# Substitutions in a minibinder for a WXG100 family protein

The binder covers a long, largely helical and nonpolar surface of a WXG100 family type VII secretion target from Haloechinothrix aidingensis. It is an 83-residue minibinder with two helices.

Target sequence: MADMHIDTDSVSSVAGQVEKIADAMPEALSGAVDEVDAVMSGNGWSDLAGELRRGLSDFVESYDLLTRQVTGFGEDLRACVASWNETESAHAEVFARYGEDL

Starting binder: SSFLELIEDFIDEQKEFWKELVEIIKEIKEKQEEDEDDDDDDDDDDAVELLEEIKEKLGKSHKRREKLLKELKKEVKEVKKLA

Modelled complex:
Amino acid sequence: MADMHIDTDSVSSVAGQVEKIADAMPEALSGAVDEVDAVMSGNGWSDLAGELRRGLSDFVESYDLLTRQVTGFGEDLRACVASWNETESAHAEVFARYGEDL
Amino acid sequence: SSFLELIEDFIDEQKEFWKELVEIIKEIKEKQEEDEDDDDDDDDDDAVELLEEIKEKLGKSHKRREKLLKELKKEVKEVKKLA
């Protein structure tokens, strides 16, 4: 039980992967959002452009919310690692859920 | 974990979805700039149809994101029980 530093490294590695995922999520949109903005700024767009802009804005806002929740998940995993030495059953449960996915 | 794979697959899906969206928007732009056809009414209907396609795709993507968010909230609750 006291020799859980390898398992702690495994859960910390998962937390790091979650953080990298959260960092990559905005990049998945960045180039395409710029292209859409360029196309949408041209003349000739009617009331249809307004609806499209609203839909795209709602999409970006919803995606940012999800990004923040994924970030929070990584923080929660790190909090579990930090409290690891305080309960034996918490170590076993976290390891069973996440520790072998590496 | 399988949950992490779900999130990574979701990111790949969003990248492909966004590429598709950009291609449709570029098609609309090209039609507006290069439309030399005499069927003006048909061209307006084509642009509306493409915009409606984008709106439908955005709606499906919103539902997918909300489902993933619910699954993420469940995982957060399980992790907080252990902390």

All structures and binding effects here are computed, and none has been tested experimentally. Each step changes the reference, the best design so far. Substituted residues always belong to the binder.

## Step 1: V22I/S61T/E75G

V22 rests on target A32 and E35, S61 grazes target F59, and E75 lies against target F73. Is this variant predicted to bind better, worse or the same?

Result: About the same. I22 and T61 keep their partners, probably because both substitutions are conservative. G75 nearly loses F73, so that contact may matter little.

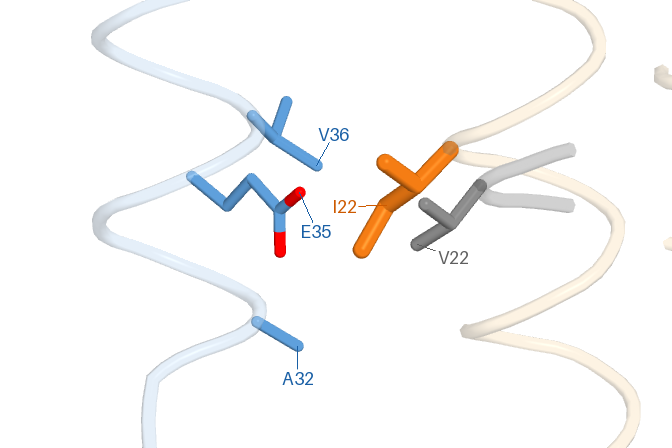
V22I beside target A32, E35 and V36, with the old side chain gray, the new one orange and target residues blue. These views use one predicted model apiece and draw its polar contacts as dashes; some don't hold up in repeat predictions, and the text doesn't count them.

## Step 2: I11Y/E75V

I11 sits against target I21 and M25, and E75 against target F73. What is the expected effect on binding?

Result: It is expected to weaken greatly. The model cannot place this binder reliably, so contacts neither explain the loss nor single out a substitution.

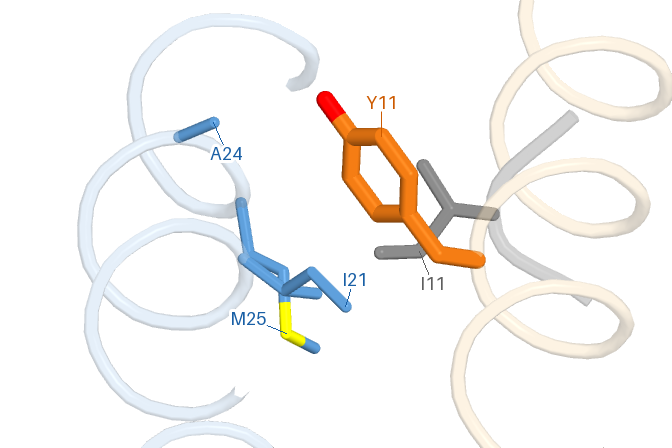
I11Y with target I21, A24 and M25.

## Step 3: K15Q/L82Q

K15 touches target A28, while L82 meets target E93 and V94. With glutamine at both positions, is binding predicted to drop?

Result: Yes, it is predicted to drop. The binding arrangement becomes uncertain, leaving the cause unresolved.

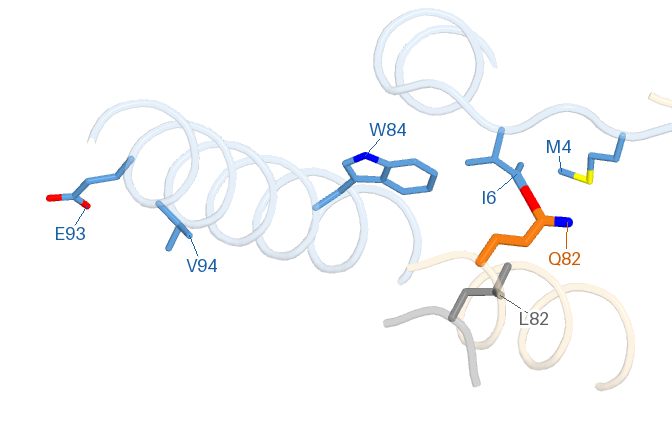
L82Q with target M4, I6, W84, E93 and V94.

## Step 4: V22L/I25A

In the first helix, V22 contacts target A32 and E35, and I25 contacts target V36 and V39. Does this pair undermine the reference?

Result: No, predicted binding keeps pace. L22 and A25 retain those partners, and target V39 trades binder K29 for binder I28. Position 25 apparently needs little bulk here.

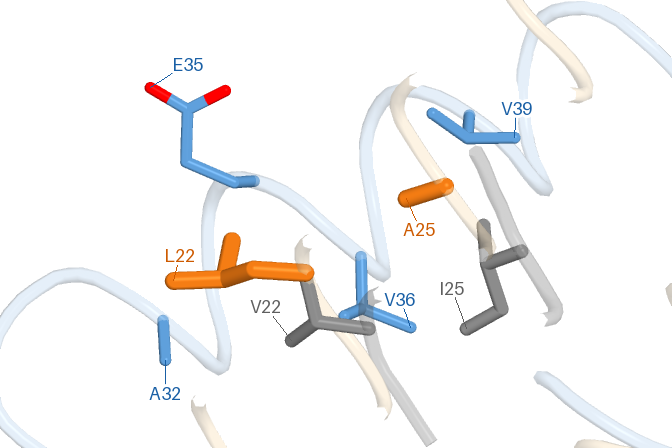
V22L/I25A with target A32, E35, V36 and V39.

## Step 5: E75L/L82A

E75 leans on target F73, and L82 on target E93 and V94. What is the call: keep, cut or indifferent?

Result: Cut; predicted binding worsens. No dependable model of the complex emerges, so there are no contacts to show why.

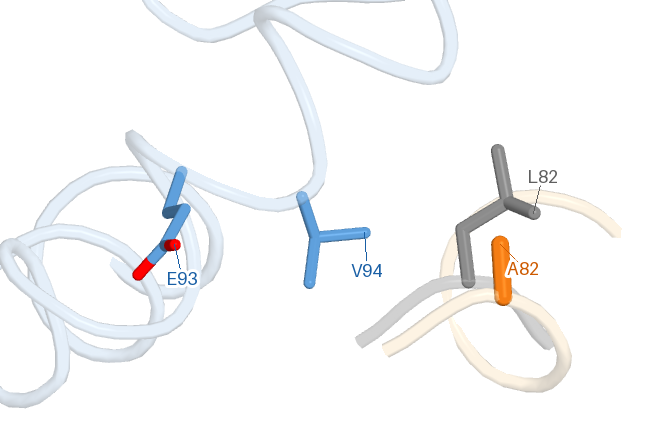
L82A with target E93 and V94.

## Step 6: I25F/L51E/L69Q/L82V

I25 meets target V36 and V39, L51 target L48, L69 target L66 and Q69, and L82 target E93 and V94. Is predicted binding better, worse or unchanged?

Result: Roughly unchanged. F25 reaches target V39, M40 and L52, and binder E51 keeps L48. Binder Q69 only brushes its neighbors, and V82 just skims target C80. The ring's new packing may offset these losses, or the lost contacts may be dispensable.

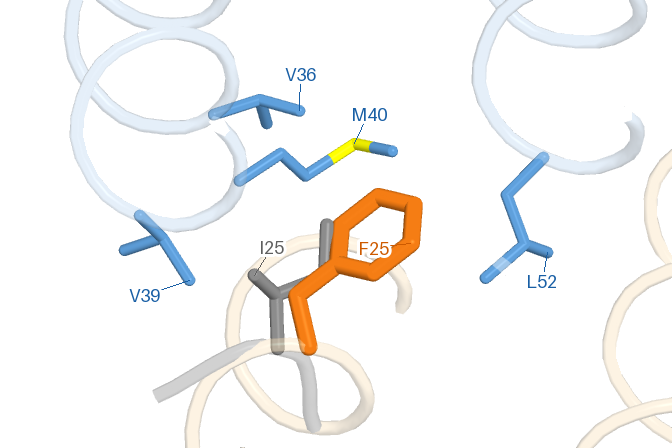
I25F with target V36, V39, M40 and L52.

## Step 7: I11Y/R65L

I11 contacts target I21 and M25. R65 lies along target F59, S62 and Y63, hydrogen-bonding to S62. What should these substitutions do to binding?

Result: They are expected to strengthen it greatly, and this becomes the reference. Y11 adds target A24, L65 adds target L66, and binder H62 now hydrogen-bonds to S62. Binder Q32 also gains a hydrogen bond to target N43.

Leucine plausibly suits this nonpolar patch better than arginine, whose charge is costly to bury. I11Y also appears in step 2, so its companion substitution seems to matter, but neither change here is tested alone.

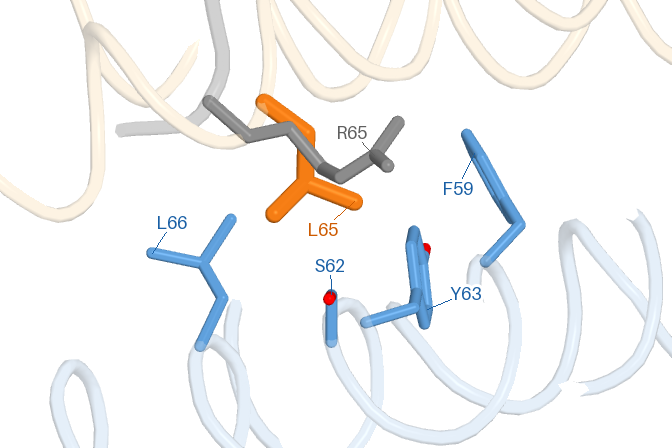
R65L with target F59, S62, Y63 and L66.

## Step 8: H62Q/E75N

H62 fits against target D58, F59 and S62, with a hydrogen bond to S62. E75 touches target F73. Is binding predicted to fall?

Result: Yes, it is predicted to fall. Q62 retains only F59, while N75 keeps F73 and hydrogen-bonds to target Y98. Losing histidine's ring packing and hydrogen bond may outweigh that gain.

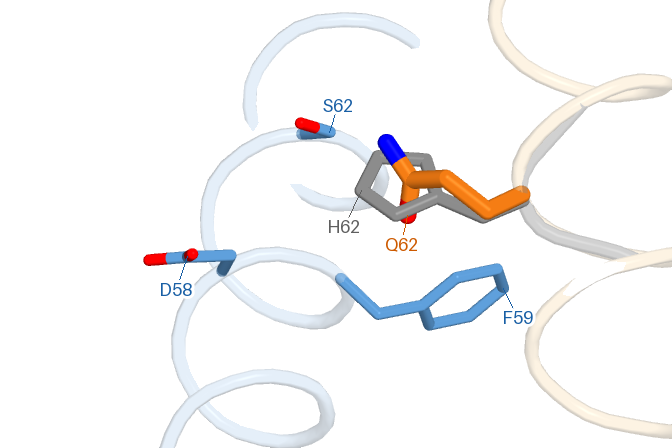
H62Q with target D58, F59 and S62.

## Step 9: I7L/Q32E/V76I

I7 contacts target I21 and F73, Q32 hydrogen-bonds to target N43, and V76 touches target F73. Do these changes undermine the reference?

Result: No, they improve predicted binding and are carried forward. L7 now nestles among target V18, I21 and V70, while E32 and I76 preserve their contacts. Leucine's different branching may fit this hydrophobic site better, though the three effects are not separated.

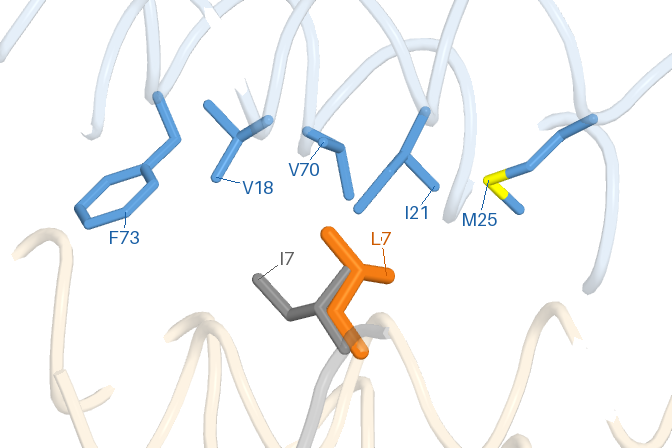
I7L with target V18, I21, M25, V70 and F73.

## Step 10: E32D/L58F/E75D/V79I

E32 hydrogen-bonds to target N43, and L58 lies on target G55, L56 and F59. E75 touches target F73, as does V79, which also meets target D76 and L77. Keep, cut or indifferent?

Result: Cut; predicted binding is far worse. The shorter D32 hardly reaches N43, F58 loses G55, D75 keeps F73, and I79 exchanges D76 for target C80. An aromatic ring may fit poorly where leucine sits close to glycine, but the other substitutions could contribute.

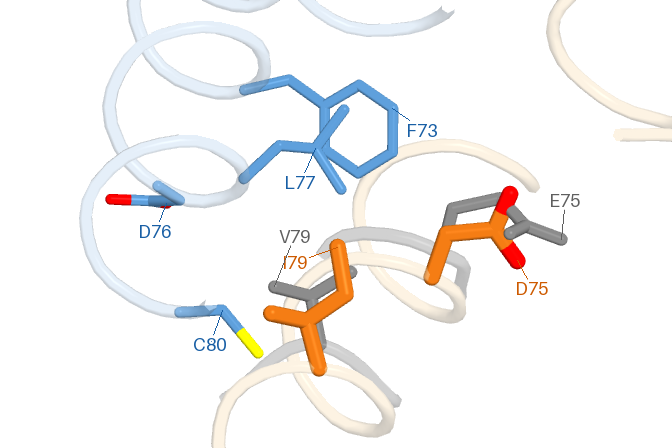
V79I/E75D with target F73, D76, L77 and C80.

## Step 11: A47I/E52Q/K73M

A47 touches target W45, E52 touches target L48, and K73 grazes target Q69. Is the variant predicted to be better, worse or the same?

Result: About the same. I47 and Q52 keep their partners and M73 settles against Q69, while binder Y11 loses target I21 and binder L51 loses W45. Small gains and losses may cancel.

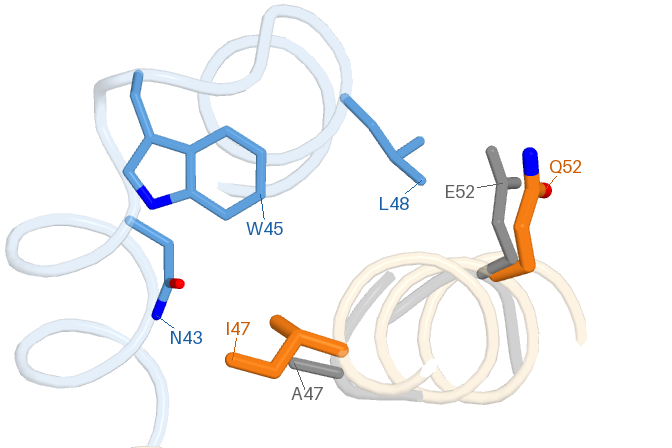
A47I/E52Q with target N43, W45 and L48.

## Step 12: V22L/A47I/V48E/L65V

V22 meets target A32, A47 meets target W45, and V48 skims target L48. L65 contacts target F59, S62, Y63 and L66. What effect on binding is expected?

Result: It is expected to improve, making this the reference. L22 adds target E35, I47 stays on W45, and V65 keeps leucine's partners. E48 lies against W45 and hydrogen-bonds to target S46.

Glutamate's length and polar tip may help secure this target loop. V22L and A47I both appear in earlier neutral variants, which points toward V48E or L65V without isolating either.

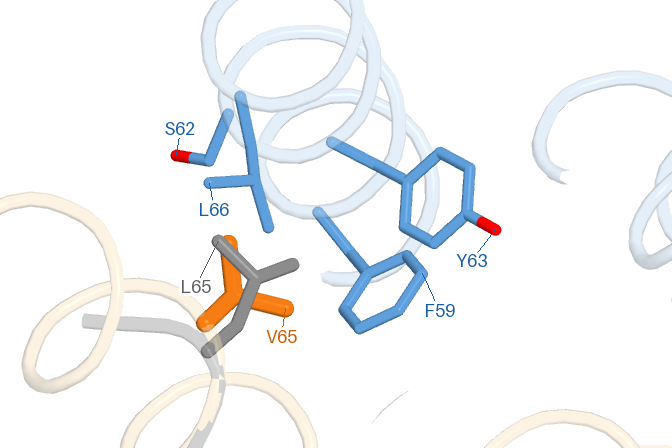
L65V with target F59, S62, Y63 and L66.

## Step 13: L7F/F10G/D44I/V79P

L7 contacts target V18 and V70, F10 target Y63 and L66, D44 target W45, and V79 target F73, D76 and L77. Is binding predicted to drop?

Result: Yes, a drop is predicted. F7 shifts to L66 and V70, and I44 keeps W45. G10 makes no lasting contact, and P79 only brushes L77. Glycine and proline remove hydrophobic packing and tend to destabilize helices, which probably contributes.

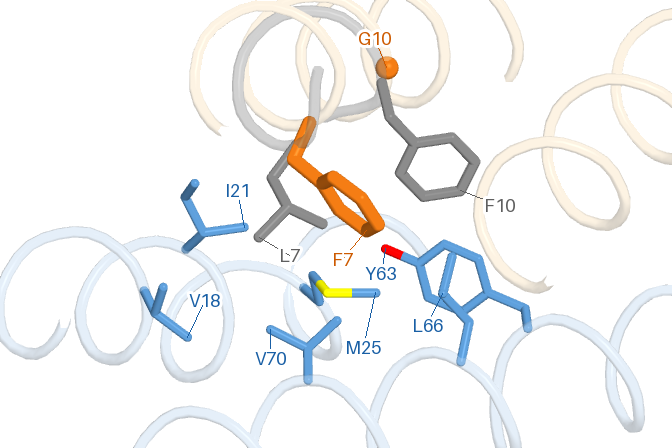
L7F/F10G with target V18, I21, M25, Y63, L66 and V70.

## Step 14: L7M/Y11V/Q14M/H62E

L7 touches target V18 and V70, Y11 target A24 and M25, and Q14 target Y63. H62 contacts target D58 and F59 and hydrogen-bonds to target S62. Does this set undermine the reference?

Result: Yes, predicted binding suffers badly. M7 moves to target I21 and M25, V11 keeps only A24, and M14 stays on Y63. E62 retains just F59, like glutamine in step 8, and its charge may be repelled by D58. Several losses probably combine.

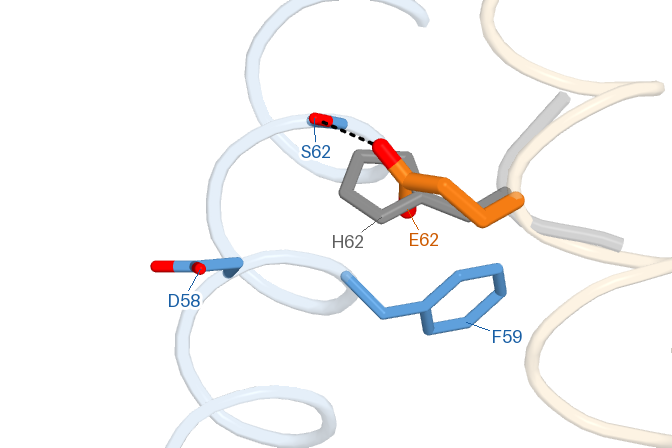
H62E with target D58, F59 and S62.

## Step 15: I25Y/L58W

I25 rests on target V36 and V39, and L58 on target G55 and F59. Keep, cut or indifferent?

Result: Cut; predicted binding worsens greatly. Y25 adds target E35, and W58 trades G55 for target L56. Binder I28 and K29 lose V39, and binder D44 loses target W45. Position 25 tolerates phenylalanine in step 6, whereas both variants with rings at 58 fare badly. Crowding at 58 is therefore plausible, though unproven.

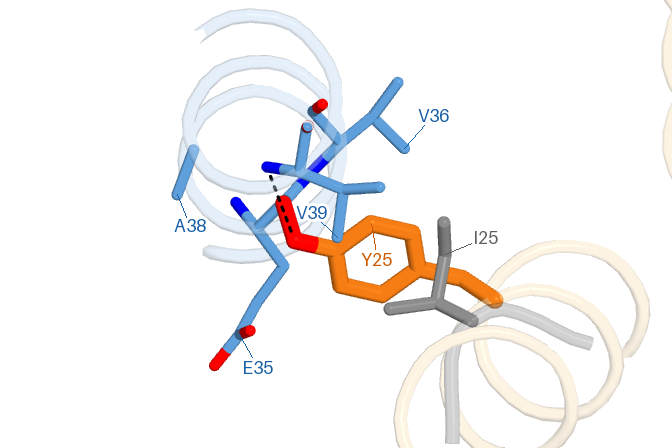
I25Y with target E35, V36, A38 and V39.

## Step 16: F3Y/E32M

F3 lies against target F73, and E32 hydrogen-bonds to target N43. Is predicted binding better, worse or the same?

Result: Much the same. Y3 only grazes target L66 and F73, while M32 replaces the hydrogen bond with packing against target G42 and N43. That bond seems replaceable.

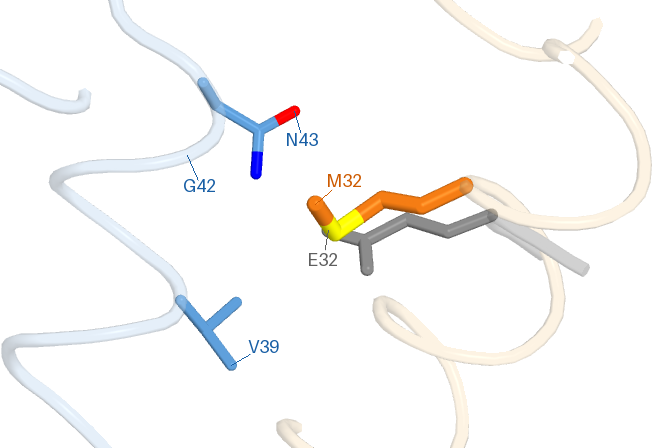
E32M with target V39, G42 and N43.

## The final design

The best design comes from step 12 and is predicted to bind far better than the start, with a confidently modeled interface. It carries I7L/I11Y/V22L/Q32E/A47I/V48E/R65V/V76I.

Final binder: SSFLELLEDFYDEQKEFWKELLEIIKEIKEKEEEDEDDDDDDDDDDIEELLEEIKEKLGKSHKRVEKLLKELKKEIKEVKKLA

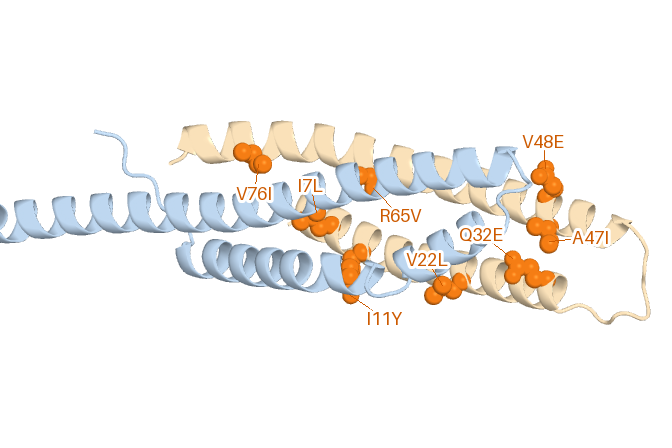
The whole final complex, with the target pale blue, the binder pale orange and side chains that differ from the start as orange spheres.

## What this target wants

The predictions favor hydrophobic side chains along both binder helices. In the first, L7 meets target V18 and V70, F10 covers target Y63 and L66, and Y11 covers target A24 and M25. W18, never varied, spans target L29, A32, V33, L56 and F59. In the second, they favor leucine at 58 and leucine or valine at 65 around target F59, with L72, I76 and V79 around target F73.

Favored polar contacts are binder H62 with target S62 and binder E48 with target S46. Positions 22, 25 and 32 appear more flexible in what they accept.

Because substitutions come in groups, the cautions are inferences. The predictions favor avoiding aromatic rings at 58, glutamine or glutamate at 62, glycine at 10 and proline at 79. They also favor leaving E75 alone, since no variant changing it improves, although contacts do not explain why.